# A nanobody against coenzyme PQQ synthesis protein D

The target is coenzyme PQQ synthesis protein D from unclassified Verrucomicrobiota.

Target sequence: MAVSYKQRADLVARNIAGETIVVPIRGKLVDLQKIFALNGSAEHLWKQLESACTMEQLCSGLAEEFDVDRSQAETDVREFVEALLEAGLVEGN

Starting nanobody, numbered sequentially rather than by an antibody scheme: EVQLVESGGGLVQPGGSLRLSCAASGFTGRIKLMAWFRQAPGKEREFVAESSLSGLLAYGASVVGRFTMSRDDSKNTVYLQMNSLRAEDTAVYYCAANERYTRGGEYDYWGQGTLVTVSS

Predicted complex (target, then binder):
Amino acid sequence: MAVSYKQRADLVARNIAGETIVVPIRGKLVDLQKIFALNGSAEHLWKQLESACTMEQLCSGLAEEFDVDRSQAETDVREFVEALLEAGLVEGN
Amino acid sequence: EVQLVESGGGLVQPGGSLRLSCAASGFTGRIKLMAWFRQAPGKEREFVAESSLSGLLAYGASVVGRFTMSRDDSKNTVYLQMNSLRAEDTAVYYCAANERYTRGGEYDYWGQGTLVTVSS
């Protein structure tokens, strides 16, 4: 069964001046006092992650929306998901 | 040998701007995280900004909206554009980097720091 990823529920996101600003509202992320900024394709991927998505689903969505080749999409998505996991913004199952 | 070299610090008036640079060299792998921290006299080190290889950016609450971090992977260099500076921004600013993501937020490599003084 493929791993899927989804935004954590304890976050607030707002679009401000063409960027999505993500603010943790409870848990360890509030203790770190970090505020995250997303734009462009990162905003697209973030929106998809409102629902559980596999790596393949994220890659397909990115390649379709931004007309990039599949190999590049796979690389970009993998790096982005790793960054989100490190930052504690998404969960995998 | 891994090195991180900060530059761009100096004396500036409140409301002014500075741009800090951090050039990385000696890394054999890809740099996954680069960050800025600062430490004012008598205070603990404070997180300022972080950029992942994917371009995910994070800022400390005290600087969000005023500071912008950018990254040039072709040069292994990060920048910190600091606008609307205040006296409380006075600190030594440190560049930090990791070749891997870590769960604890610890950084393996640190620069020597560059002093920013905001004074009228």

All structures and outcomes here are computed predictions, judged at the interface rather than measured.

## CDR2 and the target's strand

Proline in place of the binder's Ala58 is predicted to be severely damaging. Alanine lies against target Lys34 and Phe36, and proline keeps only Phe36. The binder's salt bridges from Glu50 to target Lys34 and from Lys32 to target Glu82 also go. Binder residues 57 and 59 pair with the target's backbone, so a rigid ring between them probably distorts that stretch.

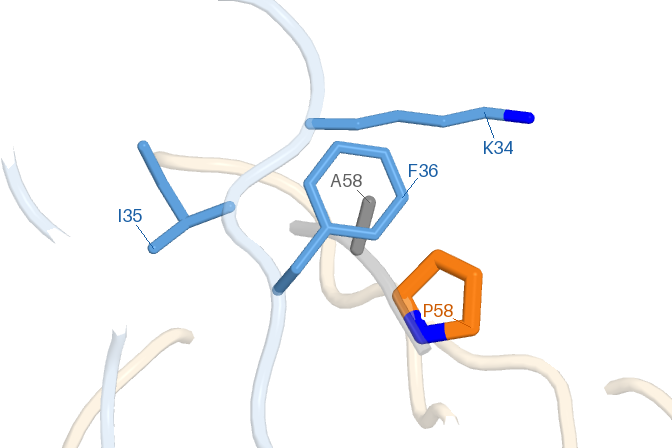
Proline in place of Ala58 beside target Lys34, Ile35 and Phe36, with the old side chain gray, the new one orange and target residues blue. In every panel, a dashed line is a polar contact in that particular model; the discussion ignores those that don't recur across predictions.

Leucine in place of Ala58, with methionine in place of both Tyr59 and Tyr101, makes a far poorer predicted binder. It has no reliable placement on the target. Before, Tyr59 hydrogen-bonds through its backbone to target Ile35, and Tyr101 rests on target Glu82, Ala83 and Glu86; no single edit can be blamed.

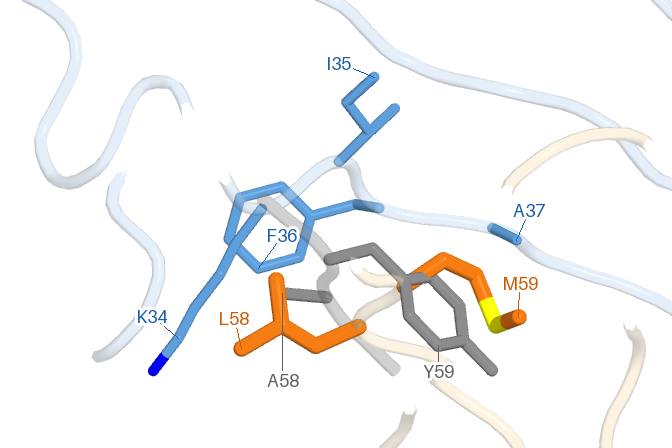
Leucine at 58 and methionine at 59, with target Lys34, Ile35, Phe36 and Ala37.

Valine in place of Leu57 is predicted to be tolerated, changing little, and is not kept. Both residues make a backbone hydrogen bond to target Ala37, which plausibly explains the indifference to the side chain.

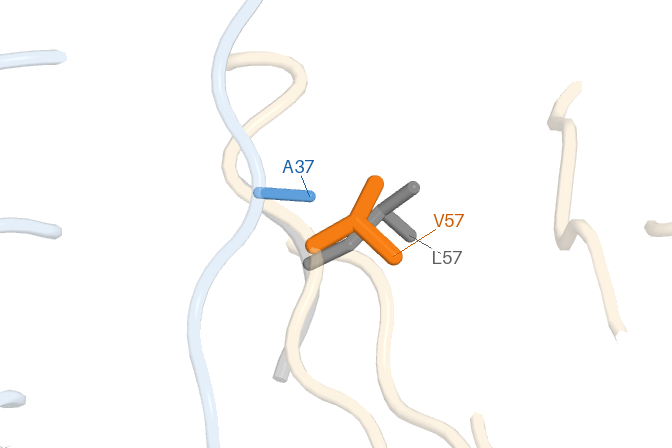
Valine in place of Leu57, next to target Ala37.

The mutant with leucine in place of Ala58, glutamine in place of Tyr59 and lysine in place of Tyr101 is far inferior by the score, and its docking is uncertain. Polar replacements for the tyrosines fare no better than methionines, though the shared Leu58 could be crowding target Lys34 and Phe36 in both mutants.

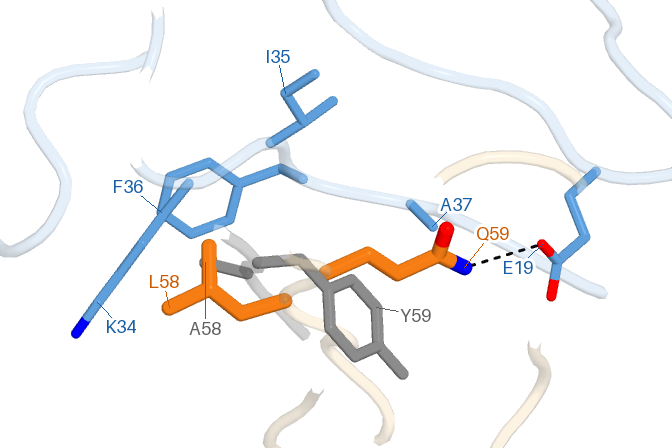
Glutamine at 59 and leucine at 58, with target Glu19 and Lys34 to Ala37.

## The hydrophobic patch and the acidic helix

Tyrosine in place of Glu50, phenylalanine in place of Leu56 and arginine in place of Thr102 are together predicted to be very damaging. No dependable complex emerges. The edits remove the charge paired with target Lys34 and enlarge the leucine nestled among target Phe36, Leu38, Ala83 and Leu84; Thr102 only grazes target Glu86 to begin with.

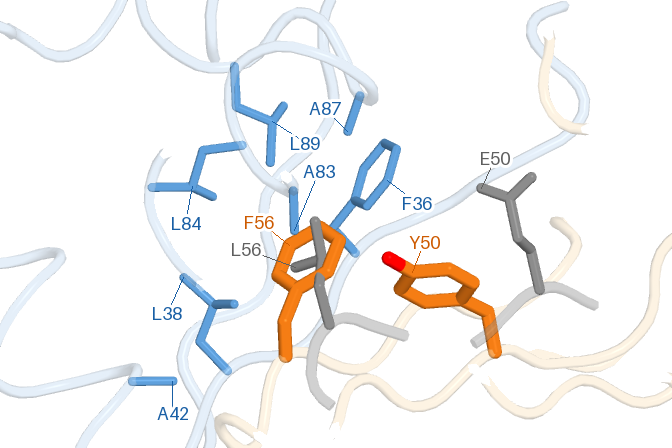
Phenylalanine at 56 and tyrosine at 50, with target residues including Phe36, Leu38, Ala83 and Leu84.

With arginine in place of Glu50, tyrosine in place of Leu53 and histidine in place of Leu56, the design is a much poorer predicted binder. Its position is unresolved. Arginine could repel target Lys34, histidine is polar for the hydrophobic patch, and tyrosine adds bulk by target Glu79, but these effects cannot be separated.

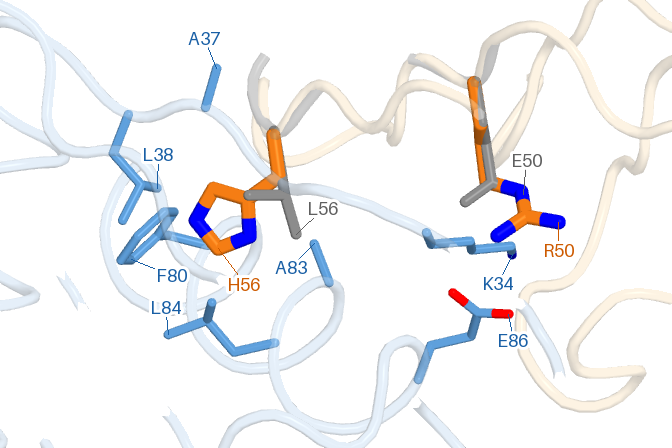
Histidine at 56 and arginine at 50, laid onto the earlier design's pose, near target Lys34, Leu38, Phe80 and Ala83.

Isoleucine in place of both Leu53 and Tyr101, with serine in place of Arg103, is predicted to be advantageous, and this mutant becomes the running best. Arg103 has no consistent partner, whereas serine sits against target Glu86 and hydrogen-bonds to it. Binder Tyr59 gains a hydrogen bond to target Glu19. The new polar contacts may outweigh the isoleucines' lighter touch on the helix and the loss of binder Lys32's salt bridge to target Glu82, though no edit is isolated.

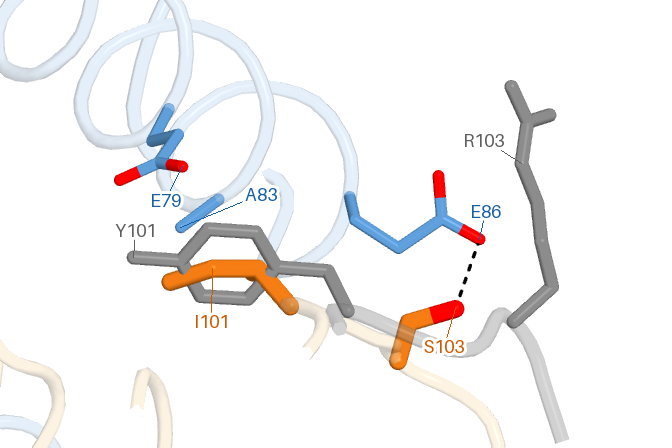
Isoleucine at 101 and serine at 103, with the old binder laid onto the new pose, near target Glu79, Ala83 and Glu86.

## The strand pairing and its surroundings

Proline in place of both Leu57 and Ala58, with phenylalanine in place of Tyr59, is far inferior to the new running best by the score. The model cannot place it with confidence. Proline lacks an amide hydrogen for strand pairing near target Ala37, and phenylalanine lacks the hydroxyl that can reach target Glu19.

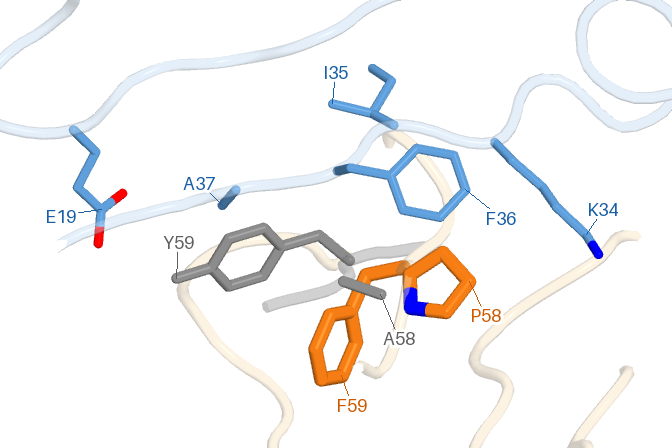
Phenylalanine at 59 and proline at 58, with target Glu19 and Lys34 to Ala37.

Tyrosine in place of the binder's Met34 leaves the score essentially level and is not adopted. Neither side chain at this CDR1 position has a lasting contact with the target.

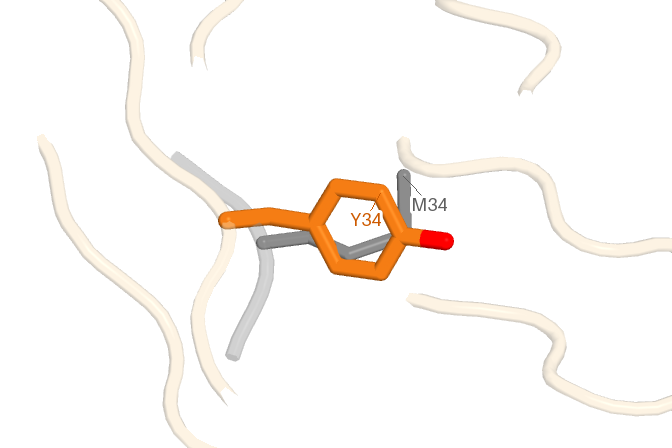
Tyrosine in place of Met34, with no target residue close enough to draw.

A much poorer predicted binder results from tyrosine in place of Lys32, isoleucine in place of Leu56 and methionine in place of Tyr59. The docking is again unreliable. Binder Lys32 has no regular partner by now, so suspicion falls on Leu56 in the hydrophobic patch and Tyr59 at target Glu19 and Ala37.

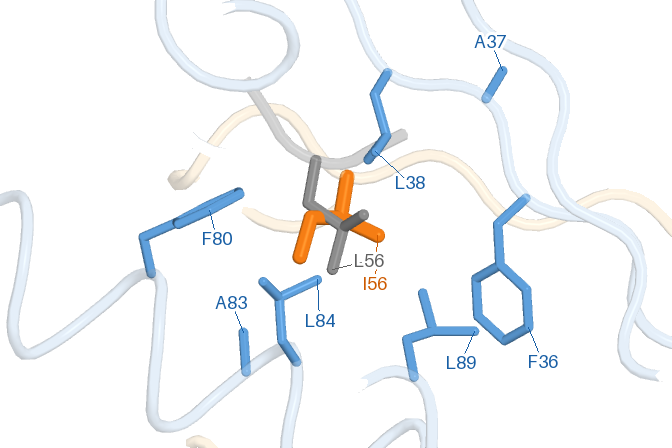
Isoleucine in place of Leu56, among target residues including Phe36, Leu38, Ala83 and Leu84.

Tyrosine in place of Leu56, on its own, is predicted to be damaging. The ring reaches target Phe80 and Ala87 but gives up Leu38, while binder Ala58 loses target Phe36 and binder Ser103 loses its side-chain hold on target Glu86. The larger residue seems to unseat other parts of the interface.

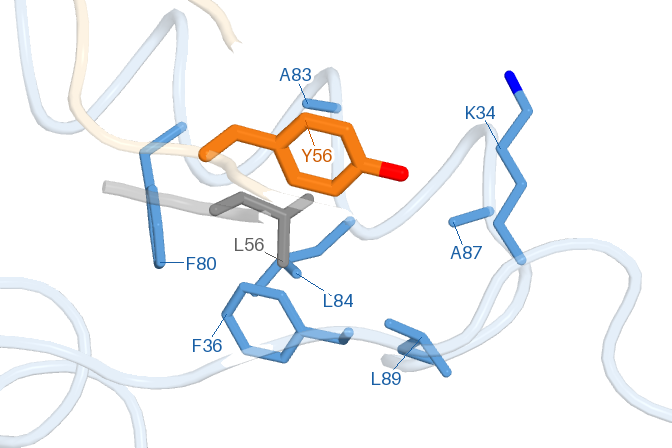
Tyrosine in place of Leu56, with target residues including Phe36, Phe80, Ala83, Leu84 and Ala87.

Valine in place of Ala58, serine in place of Tyr59 and alanine in place of Ser103 give a mutant far inferior by the score, with no trustworthy docking. Serine is probably too short for target Glu19, alanine has no hydroxyl for target Glu86, and valine adds bulk against target Phe36. Any of these could contribute.

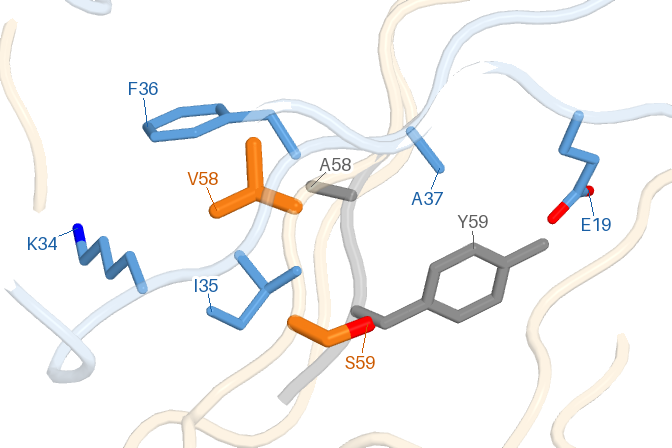
Serine at 59 and valine at 58, with target Glu19 and Lys34 to Ala37.

## The CDR2 turn and its neighbours

Glycine in place of Ser54 yields a better predicted binder, which takes over as the running best. Serine presses on target Phe80, while glycine just brushes target Asp76, Glu79 and Phe80. Binder Ile53 now settles against target Glu79, and binder Ile101 against target Ala83. Removing the side chain may let the turn sit closer to the helix.

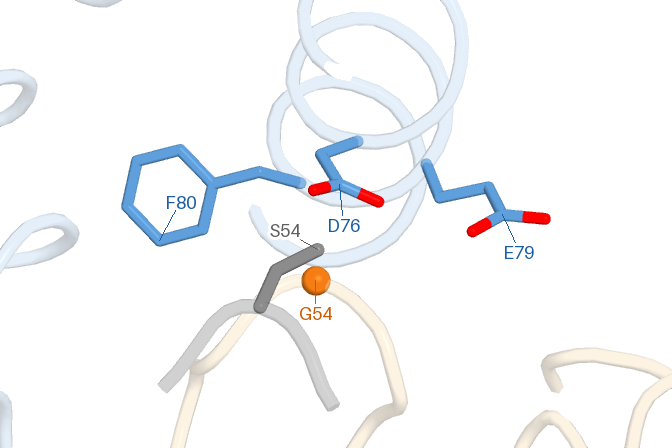
Glycine in place of Ser54, beside target Asp76, Glu79 and Phe80.

Methionine in place of Leu56 is predicted to be strongly damaging. Leucine now contacts target Phe36, Leu38, Ala83, Leu84 and Leu89; methionine trades Leu89 for Phe80 and Ala87. The contacts alone do not explain so large a drop, though a flexible, unbranched chain may fit less snugly.

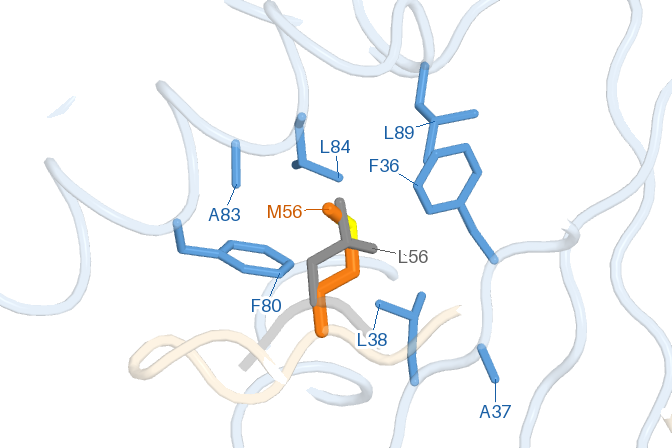
Methionine in place of Leu56, among target Phe36, Leu38, Phe80, Ala83, Leu84 and Leu89.

Glycine in place of both Arg30 and Ser103, with valine in place of Tyr59, is far inferior by the score. The salt bridge that binder Arg30 makes to target Glu79 in the running best disappears. Val59 and Gly103 keep backbone hydrogen bonds to target Ile35 and Glu86, but the side-chain bonds to Glu19 and Glu86 go, suggesting that backbone contacts are not enough.

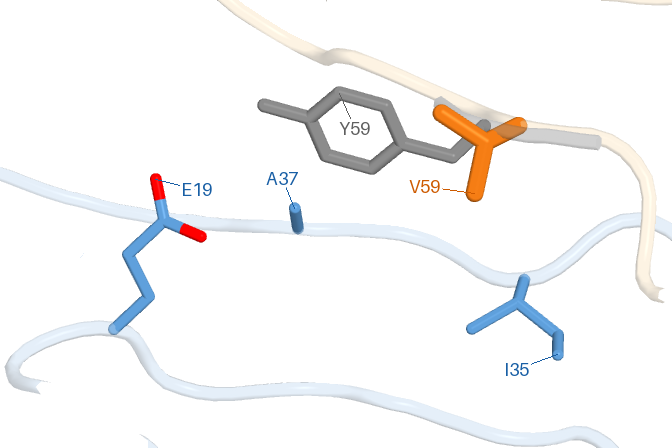
Valine in place of Tyr59, with target Glu19, Ile35 and Ala37.

Glutamine in place of Arg30, asparagine in place of Ile53 and valine in place of Tyr59 also make a far poorer predicted binder. Asparagine adds a hydrogen bond to target Glu79, but neutral glutamine cannot keep the salt bridge there. Valine again loses target Glu19 and Ala37, and binder Leu56 comes off target Leu38.

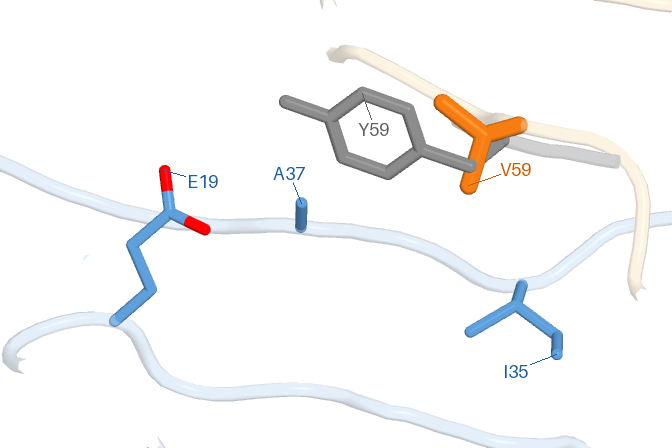
Valine at 59 in this mutant, beside target Glu19, Ile35 and Ala37.

Lysine in place of Arg30, phenylalanine in place of Ile53 and serine in place of Gly55 are predicted to be heavily damaging in combination. Lysine preserves the salt bridge to target Glu79, and phenylalanine extends to target Glu82. Yet binder Leu56 loses target Leu38, and binder Tyr59 loses target Glu19. Added bulk in the turn may shift CDR2.

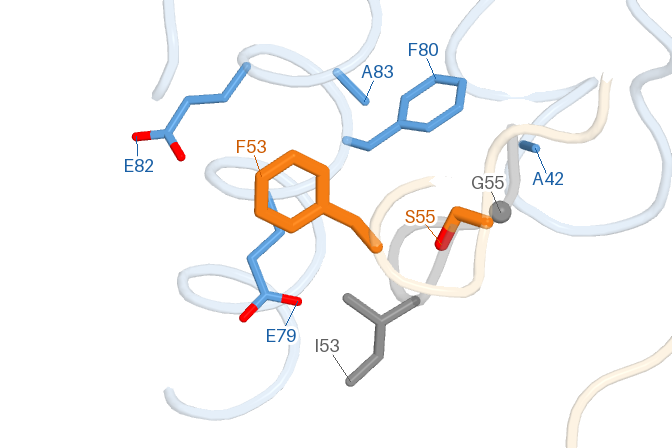
Phenylalanine at 53 and serine at 55, near target Ala42, Glu79, Phe80, Glu82 and Ala83.

Isoleucine in place of Leu56, this time alone, is far inferior by the score. It picks up target Phe80 but drops Phe36 and Leu89, and binder Tyr59 parts from target Glu19 and Ala37. With size unchanged, branching next to the backbone is the likely problem.

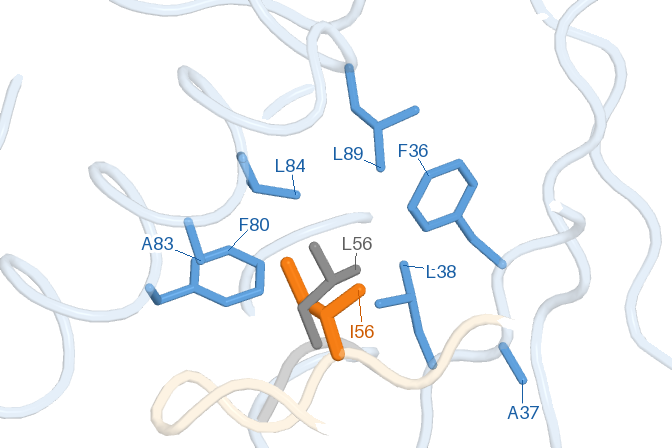
Isoleucine in place of Leu56, with target Phe36, Leu38, Phe80, Ala83, Leu84 and Leu89.

Tyrosine in place of Leu56, now alongside Gly54, gives a much poorer predicted binder. The ring gains target Ala87 but loses Leu38 and Leu89, and binder Ala58 lifts off target Lys34 and Phe36. As before, it appears too large to sit without disturbing its neighbours.

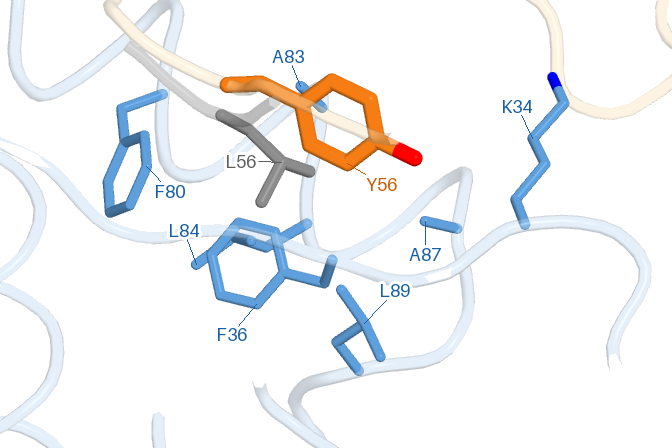
Tyrosine at 56 in the Gly54 design, with target residues including Lys34, Phe36, Ala83, Leu84 and Ala87.

## The whole interface

The best design overall carries Ile53, Gly54, Ile101 and Ser103. It is a far better predicted binder than the start, with a confidently modelled interface.

Final sequence: EVQLVESGGGLVQPGGSLRLSCAASGFTGRIKLMAWFRQAPGKEREFVAESSIGGLLAYGASVVGRFTMSRDDSKNTVYLQMNSLRAEDTAVYYCAANERITSGGEYDYWGQGTLVTVSS

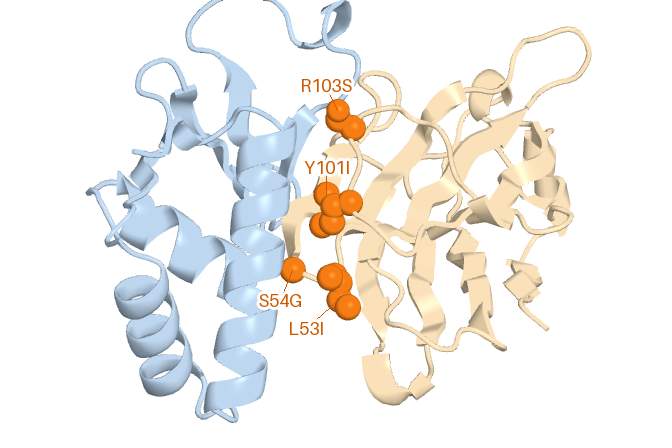
The final complex, with the target pale blue, the binder pale orange and side chains that differ from the start as orange spheres.

The predictions favor leucine at binder position 56, against target Phe36, Leu38, Ala83, Leu84 and Leu89; tyrosine, methionine and isoleucine each do worse. They also favor intact backbone pairing from binder residues 57 and 59 to target Ala37 and Ile35, with alanine between them and glycine at 54 in the preceding turn. Position 57 accepts leucine or valine.

Around this core, the favored design offers the target's charges suitable partners: Tyr59 for target Glu19, Glu50 for target Lys34, Arg30 for target Glu79 and Ser103 for target Glu86, with Ile53 and Ile101 lying along the helix. These preferences are less certain, since those positions change only in combination with others.

The predictions argue against proline in the paired strand and against reshaping Leu56, and more tentatively against extra bulk at 55 or 58 and the loss of Tyr59.